# Reading a minibinder's interface with a HicB-like antitoxin

One phenylalanine stands out on the strands of our target, offering an aromatic ring amid threonines, with a histidine nearby and acidic residues around the edge of the site. It belongs to a bacterial protein with a HicB-like antitoxin domain, and we are comparing variants of a 71-residue minibinder against it. Every structure here is a prediction, and every effect on binding is computed from those models rather than measured.

Target sequence: MKRRYPAILHTDDGIGYGVTIPDLPGCFTTGDTLDEALASVQEAVEACLFDAEEAPQARPATEVLGTAEAEGGVLAFVEVDLSFLDREPIRVNISVPRNRLERIDAAAKEMGMTRSGFLVQAAEQLIERR

Starting binder: MRARWGDVWVDVSAEVVERHVRDGRPRISIFPRATVTDDDGRPLDLSDPIVLQKAEYALARIVREVRRRLR

Backbone model:
Amino acid sequence: MKRRYPAILHTDDGIGYGVTIPDLPGCFTTGDTLDEALASVQEAVEACLFDAEEAPQARPATEVLGTAEAEGGVLAFVEVDLSFLDREPIRVNISVPRNRLERIDAAAKEMGMTRSGFLVQAAEQLIERR
Amino acid sequence: MRARWGDVWVDVSAEVVERHVRDGRPRISIFPRATVTDDDGRPLDLSDPIVLQKAEYALARIVREVRRRLR
């Protein structure tokens, strides 16, 4: 799964080059040459989206050009491979008391979530509190 | 370690703090620190998006140099 993002290219007076992808906050690279900076984009995207559930959609280039990140830069388009986000679910069997499962399912439904989505989110919240 | 992009400098260091606990064992904490200054050493405000972007590029230069030295 590949996606094209508008990117902003900057130079430090020809001494070096930077690449920023405004739709991906915190996603930037540098290199001594433009080729080096661009070659690092895929790795930077994977690091930026390390724990993301999904990648942000690309905005129209005209909207990106209006951002602060675009100041002093040149518009380009970078293609990134998002297949690293394809986390194939695995099937697991768990034993849950019937009355507790019913409450879990009711809460998930109220929140517009699947059973598995609710359970994962709840577990992640408990992990963060540690 | 420091690097710059344009007129923005970033210096990265670590602060080591030793704290004594009642059981006699010291607790050591390591806090990464970064400073962002202009060419004159005056602090810059990261709320300025132009300063922030230059600082990000300067930081990326530091990271790239660290990785090169670890080879």

At the start, Trp5 on the binder's first strand lies across target residues His10 to Asp12 and Gly16 to Gly18. From the binder's third helix, Tyr57 touches that phenylalanine, Phe28, and hydrogen-bonds to the target's His10 and Thr20, while arginines further along pair with the acidic edge. Substitutions are always in the binder, and each mutant is made from the running best and compared with it.

## 1. Trp5Phe and Tyr57Phe

With Trp5Phe and Tyr57Phe, predicted affinity decreases. The first shrinks the ring lying over the target's strands, and the second removes the hydroxyl that bonds to target His10 and Thr20. The mutant cannot be placed reliably, so we cannot see which loss matters. We keep the starting design.

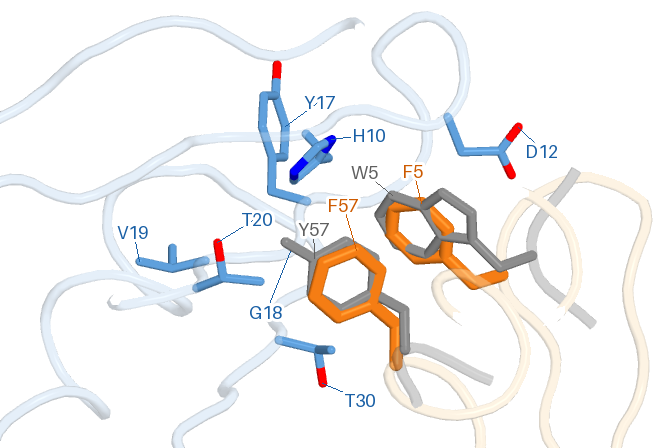
Trp5Phe and Tyr57Phe, with old side chains in gray, new ones in orange, and target residues including His10, Tyr17 and Thr20 in blue. Each close-up shows one of several predicted models, with close polar atoms joined by dashes; some don't hold up in repeat predictions, and the text doesn't count them.

## 2. Trp5Arg and Glu56Arg

Trp5Arg together with Glu56Arg is predicted to be severely damaging. A broad aromatic surface gives way to a flexible cation, and the charge reverses on helix 3 beside target Phe28. Either change could disturb the fit, but no trustworthy complex emerges to settle it.

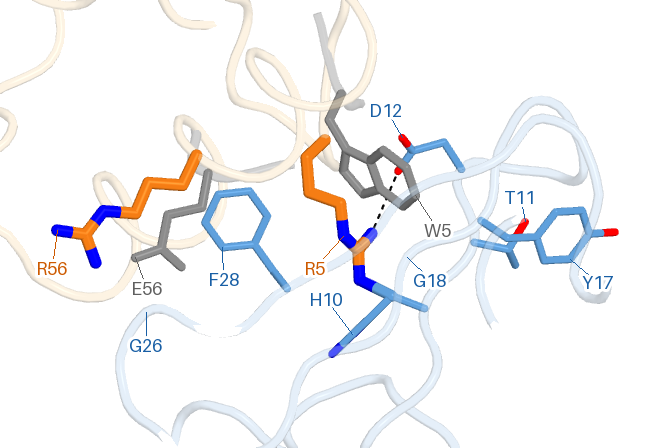
Trp5Arg and Glu56Arg near target His10, Asp12, Tyr17 and Phe28.

## 3. Arg4Leu

Arg4Leu, on its own, lowers predicted affinity. This strand 1 arginine only grazes target Asp12, and the mutant's placement is uncertain, so contacts do not explain the result. Perhaps a positive charge suits this acidic neighborhood.

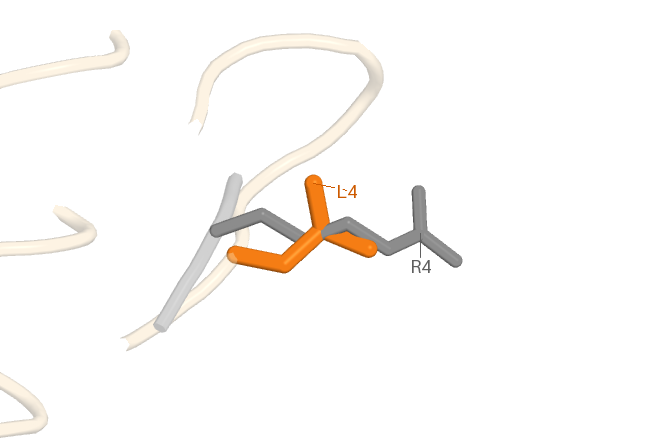
Arg4Leu, with no target residue close enough to be drawn.

## 4. Asp23Ala and Arg27Pro

The pair Asp23Ala and Arg27Pro is predicted to be advantageous. Neither original residue keeps a consistent contact with the target, nor does the new alanine in helix 1. The proline in helix 2, however, settles against target Phe28. A compact nonpolar ring is a plausible partner for phenylalanine, though we cannot divide the credit. Both substitutions enter the running best.

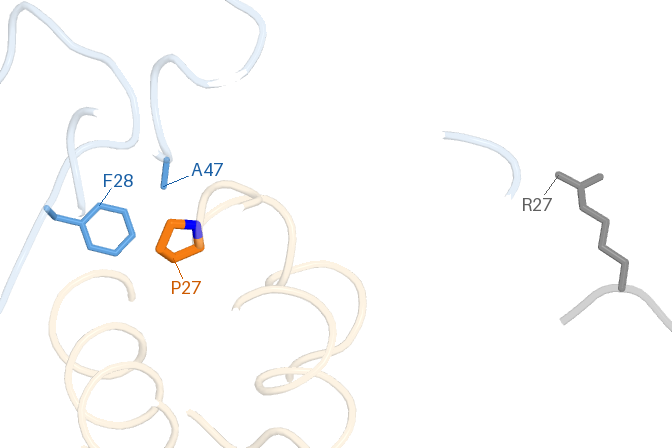
Arg27Pro beside target Phe28 and Ala47, with the old binder laid onto the new pose.

## 5. Gly6Tyr and Arg64Lys

Add Gly6Tyr and Arg64Lys, and predicted affinity increases. In the loop after strand 1, tyrosine keeps glycine's backbone hydrogen bond to target Asp12, lies along Thr11 to Asp13, and bonds to the backbones of Thr11 and Asp13. Its neighbor Trp5 loses touch with target Gly18.

On helix 3, arginine at 64 forms salt bridges with target Asp32 and Glu36. Lysine keeps the Glu36 bridge and gains a hydrogen bond to Ser40. We carry both substitutions forward.

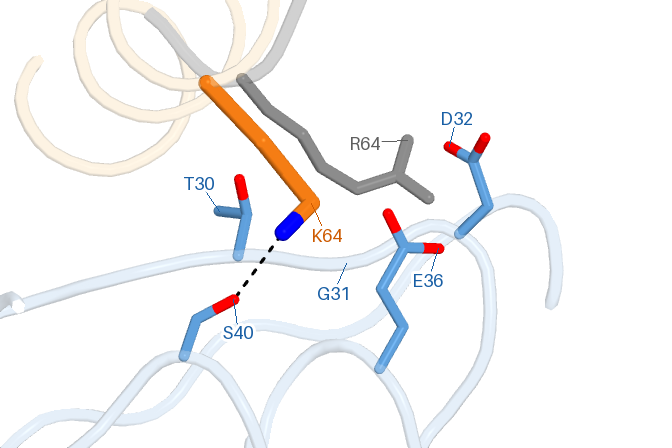
Arg64Lys among target Gly31, Asp32, Glu36 and Ser40.

## 6. Gln53Tyr and Arg61His

Gln53Tyr with Arg61His brings a large decrease in predicted affinity. In the running best, Gln53 hydrogen-bonds to target His10 and the Glu69 backbone, while Arg61 forms a salt bridge with target Asp12. Tyrosine may be too bulky for the first job, and histidine too short and weakly charged for the second. That is inference, since this helix 3 mutant has no dependable model.

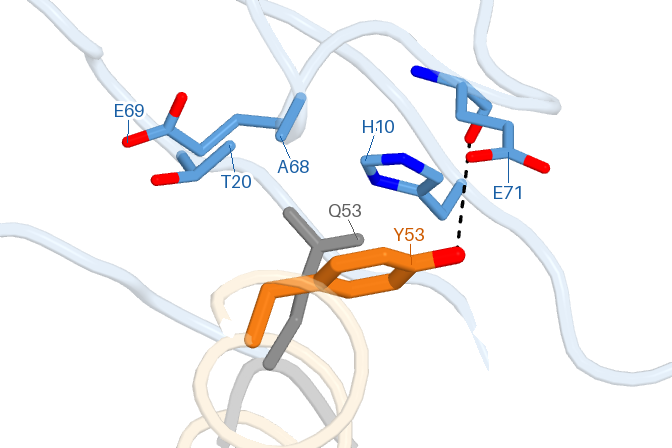
Gln53Tyr near target His10, Thr20 and Glu69.

## 7. Tyr6Gly

Tyr6Gly is predicted to be tolerated, with essentially no change. The tyrosine's contacts along target Thr11 to Asp13 vanish, the backbone bond to Asp12 survives, and binder Trp5 picks up target Thr30. So a side chain can look busy and add little, which suggests that Arg64Lys supplies the gain in mutant 5. The running best retains Tyr6.

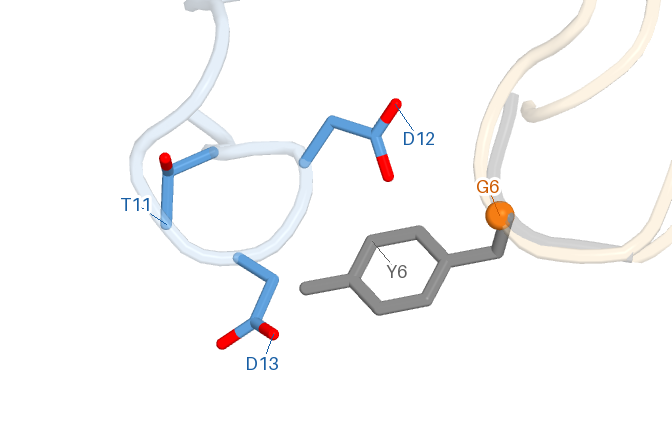
Tyr6Gly alongside target Thr11, Asp12 and Asp13.

## 8. Lys64Ala

Lys64Ala is predicted to be damaging. Alanine cannot reach target Glu36 or Ser40 and merely brushes Thr30. Binder Arg61 gains a backbone hydrogen bond to Thr30, but that apparently does not replace a polar side chain at 64.

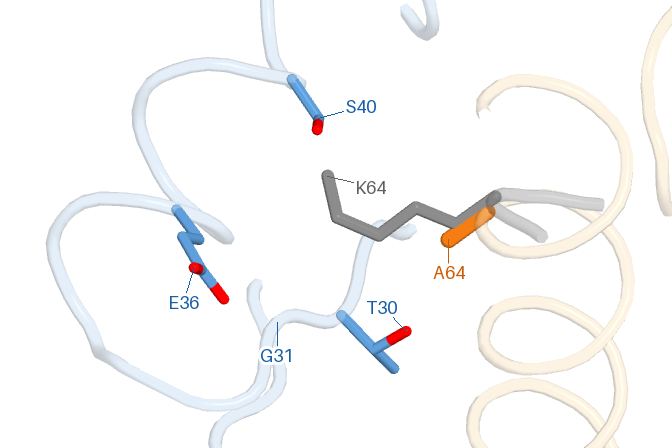
Lys64Ala with target Thr30, Glu36 and Ser40.

## 9. Pro27Met and Glu56Phe

When we combine Pro27Met and Glu56Phe, predicted affinity falls. Both positions still touch target Phe28, and the new phenylalanine also reaches Gly26. Among other shifts, binder Gln53 trades its hydrogen bond to target His10 for one to Thr20, and binder Pro26 and Ala60 lose target Ala47 and Phe28, respectively. The extra bulk may be displacing its neighbors.

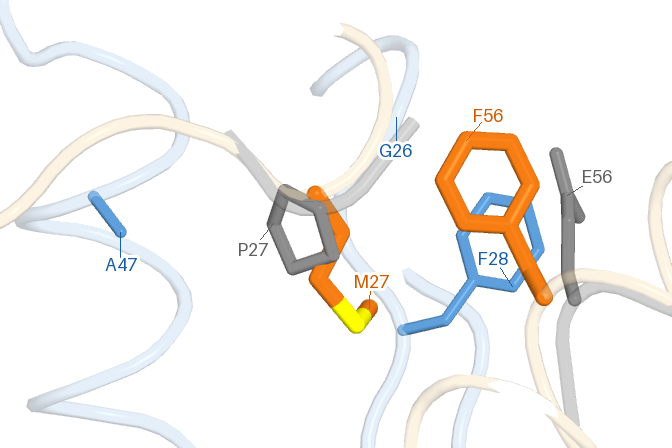
Pro27Met and Glu56Phe around target Gly26, Phe28 and Ala47.

## 10. Arg4Val and Glu56Trp

For Arg4Val plus Glu56Trp, predicted affinity decreases sharply. Valine, like arginine, hardly meets target Asp12. Tryptophan covers target Gly26 and Phe28, but binder Pro27 comes off Phe28 and binder Ala60 off Thr30, despite new contacts elsewhere. Crowding is again plausible, though mutant 3 shows that replacing Arg4 can carry its own cost.

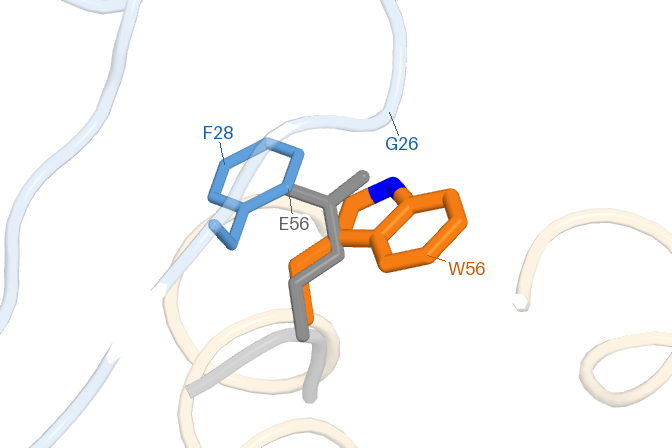
Glu56Trp next to target Gly26 and Phe28.

## 11. Lys64Asn

Lys64Asn raises predicted affinity. The shorter side chain gives up target Glu36 and Ser40 and instead hydrogen-bonds to Thr29 and Thr30, including the Thr30 backbone. Binder Arg71 also gains a salt bridge with target Glu43.

Notice that position 64 does not need a charge. An amide can both donate and accept hydrogen bonds, which probably suits this threonine-bearing strand and is something alanine cannot offer. Asn64 joins the running best.

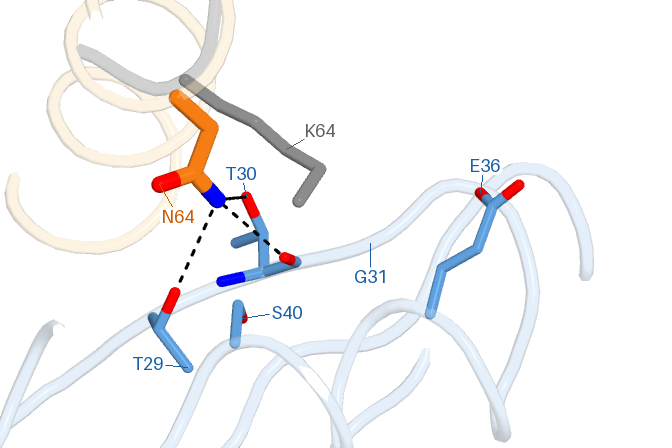
Lys64Asn with target Thr29, Thr30, Glu36 and Ser40.

## 12. Arg4Tyr and Ala60Ile

Together, Arg4Tyr and Ala60Ile are predicted to be highly damaging. Arg4 only skims target Asp12 and Ile15, whereas Ala60, on helix 3, nestles against target Phe28, Thr29 and Thr30. A branched side chain may not fit there, but the modelled complex is too uncertain to show it.

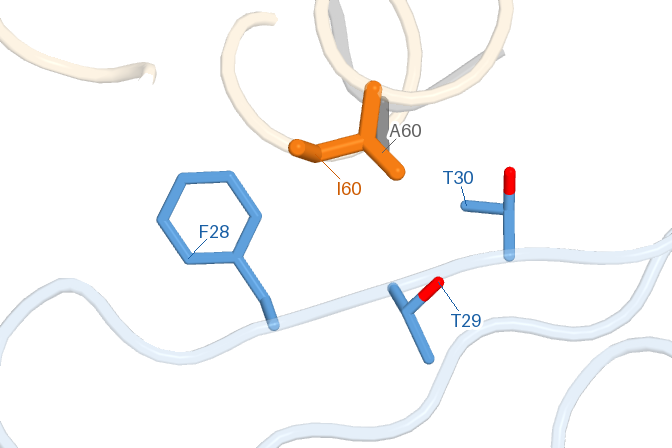
Ala60Ile facing target Phe28, Thr29 and Thr30.

## 13. Tyr57Phe

With Tyr57Phe alone, predicted affinity decreases. The ring stays against target His10, Gly18, Val19 and Thr30, but the hydrogen bonds to His10 and Thr20 disappear. So does its contact with Phe28, which binder Ile28 now touches. Because only a hydroxyl is removed, we can reasonably infer that this site rewards a polar tip on the ring.

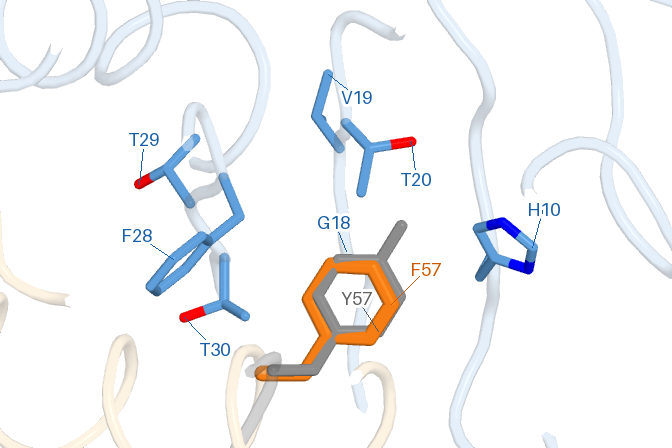
Tyr57Phe among target His10, Thr20, Phe28 and Thr30.

## 14. Arg4Tyr and Ala60Thr

Arg4Tyr paired with Ala60Thr produces a steep drop in predicted affinity. Position 4 remains at the fringe. Threonine keeps target Thr29 and Thr30 but loses Phe28, while binder Arg25 and Pro26 both leave target Phe50. This fits a tight space at 60, although both mutants at that position also contain Arg4Tyr, so the blame stays unassigned.

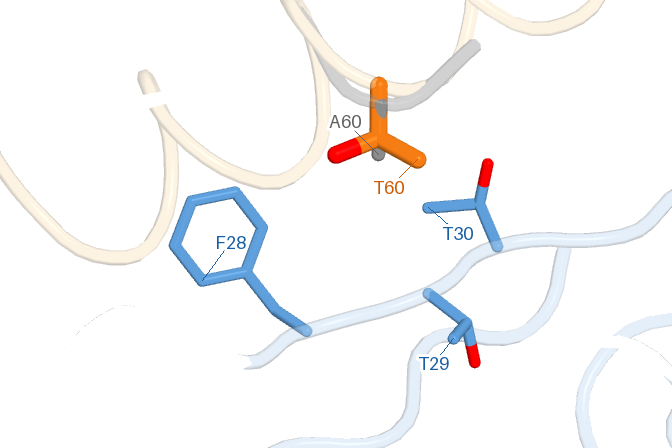
Ala60Thr facing target Phe28, Thr29 and Thr30.

## 15. Arg22Asn and Arg25Leu

Arg22Asn and Arg25Leu are jointly predicted to do heavy damage. Position 22, in helix 1, has no lasting target contact either way. In the following loop, Arg25 rests against target Phe50, whereas leucine only just reaches Ala47. Binder Pro26 loses both of those residues, and Asn64 loses its bond to target Thr29. Arginine's flat, charged end suits aromatic rings and may help hold this loop in place.

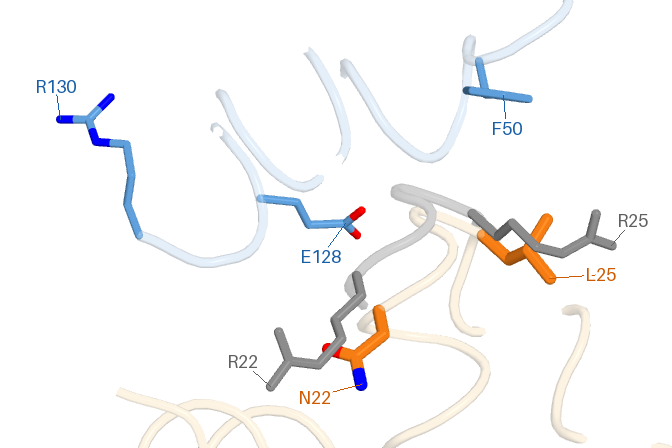
Arg22Asn and Arg25Leu with target Phe50, Glu128 and Arg130.

## 16. Tyr6Arg and Glu56Asp

Tyr6Arg with Glu56Asp leaves predicted affinity about level. Arginine keeps the hydrogen bonds to target Thr11 and Asp12, and exchanges tyrosine's other contacts for a salt bridge with Asp13. Aspartate, like glutamate, sits against target Phe28. The pair appears tolerated, and the running best is unchanged.

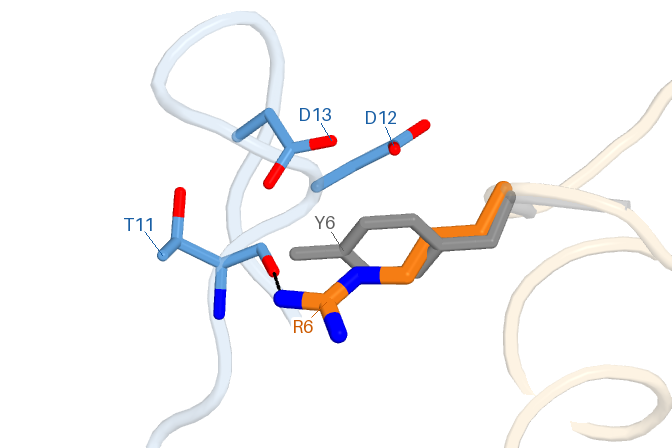
Tyr6Arg alongside target Thr11, Asp12 and Asp13.

## What this target wants

The overall best is mutant 11, which carries Gly6Tyr, Asp23Ala, Arg27Pro and Arg64Asn and is predicted to bind far better than the start, with a confidently modelled interface.

Final binder: MRARWYDVWVDVSAEVVERHVRAGRPPISIFPRATVTDDDGRPLDLSDPIVLQKAEYALARIVNEVRRRLR

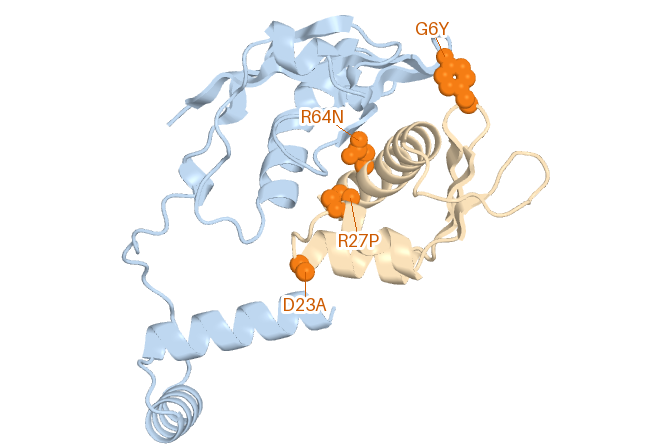
The whole final complex, with the target in pale blue, the binder in pale orange, and side chains that differ from the start as orange spheres.

The predictions favor a helix laid closely over the target's strands. The clearest preferences are tyrosine at binder position 57, with its hydroxyl reaching target His10 and Thr20, and asparagine at 64 for target Thr29 and Thr30. Arginine is also preferred at 4, for reasons the contacts leave open.

Evidence from paired substitutions is less direct. It favors a broad tryptophan at 5, a small alanine at 60, a hydrogen-bonding glutamine at 53, and arginine at 61 opposite target Asp12. It also supports proline at 27 against target Phe28, accompanied by alanine at 23, and arginine at 25 against target Phe50. Position 6 accepts glycine, tyrosine or arginine, all of which keep the backbone bond to target Asp12.

By these predictions, a designer should avoid stripping the polar groups from 57 and 64, and be wary of bulk at 56 and 60, where a modest acidic side chain and an alanine seem to leave the target's Phe28 the room it needs.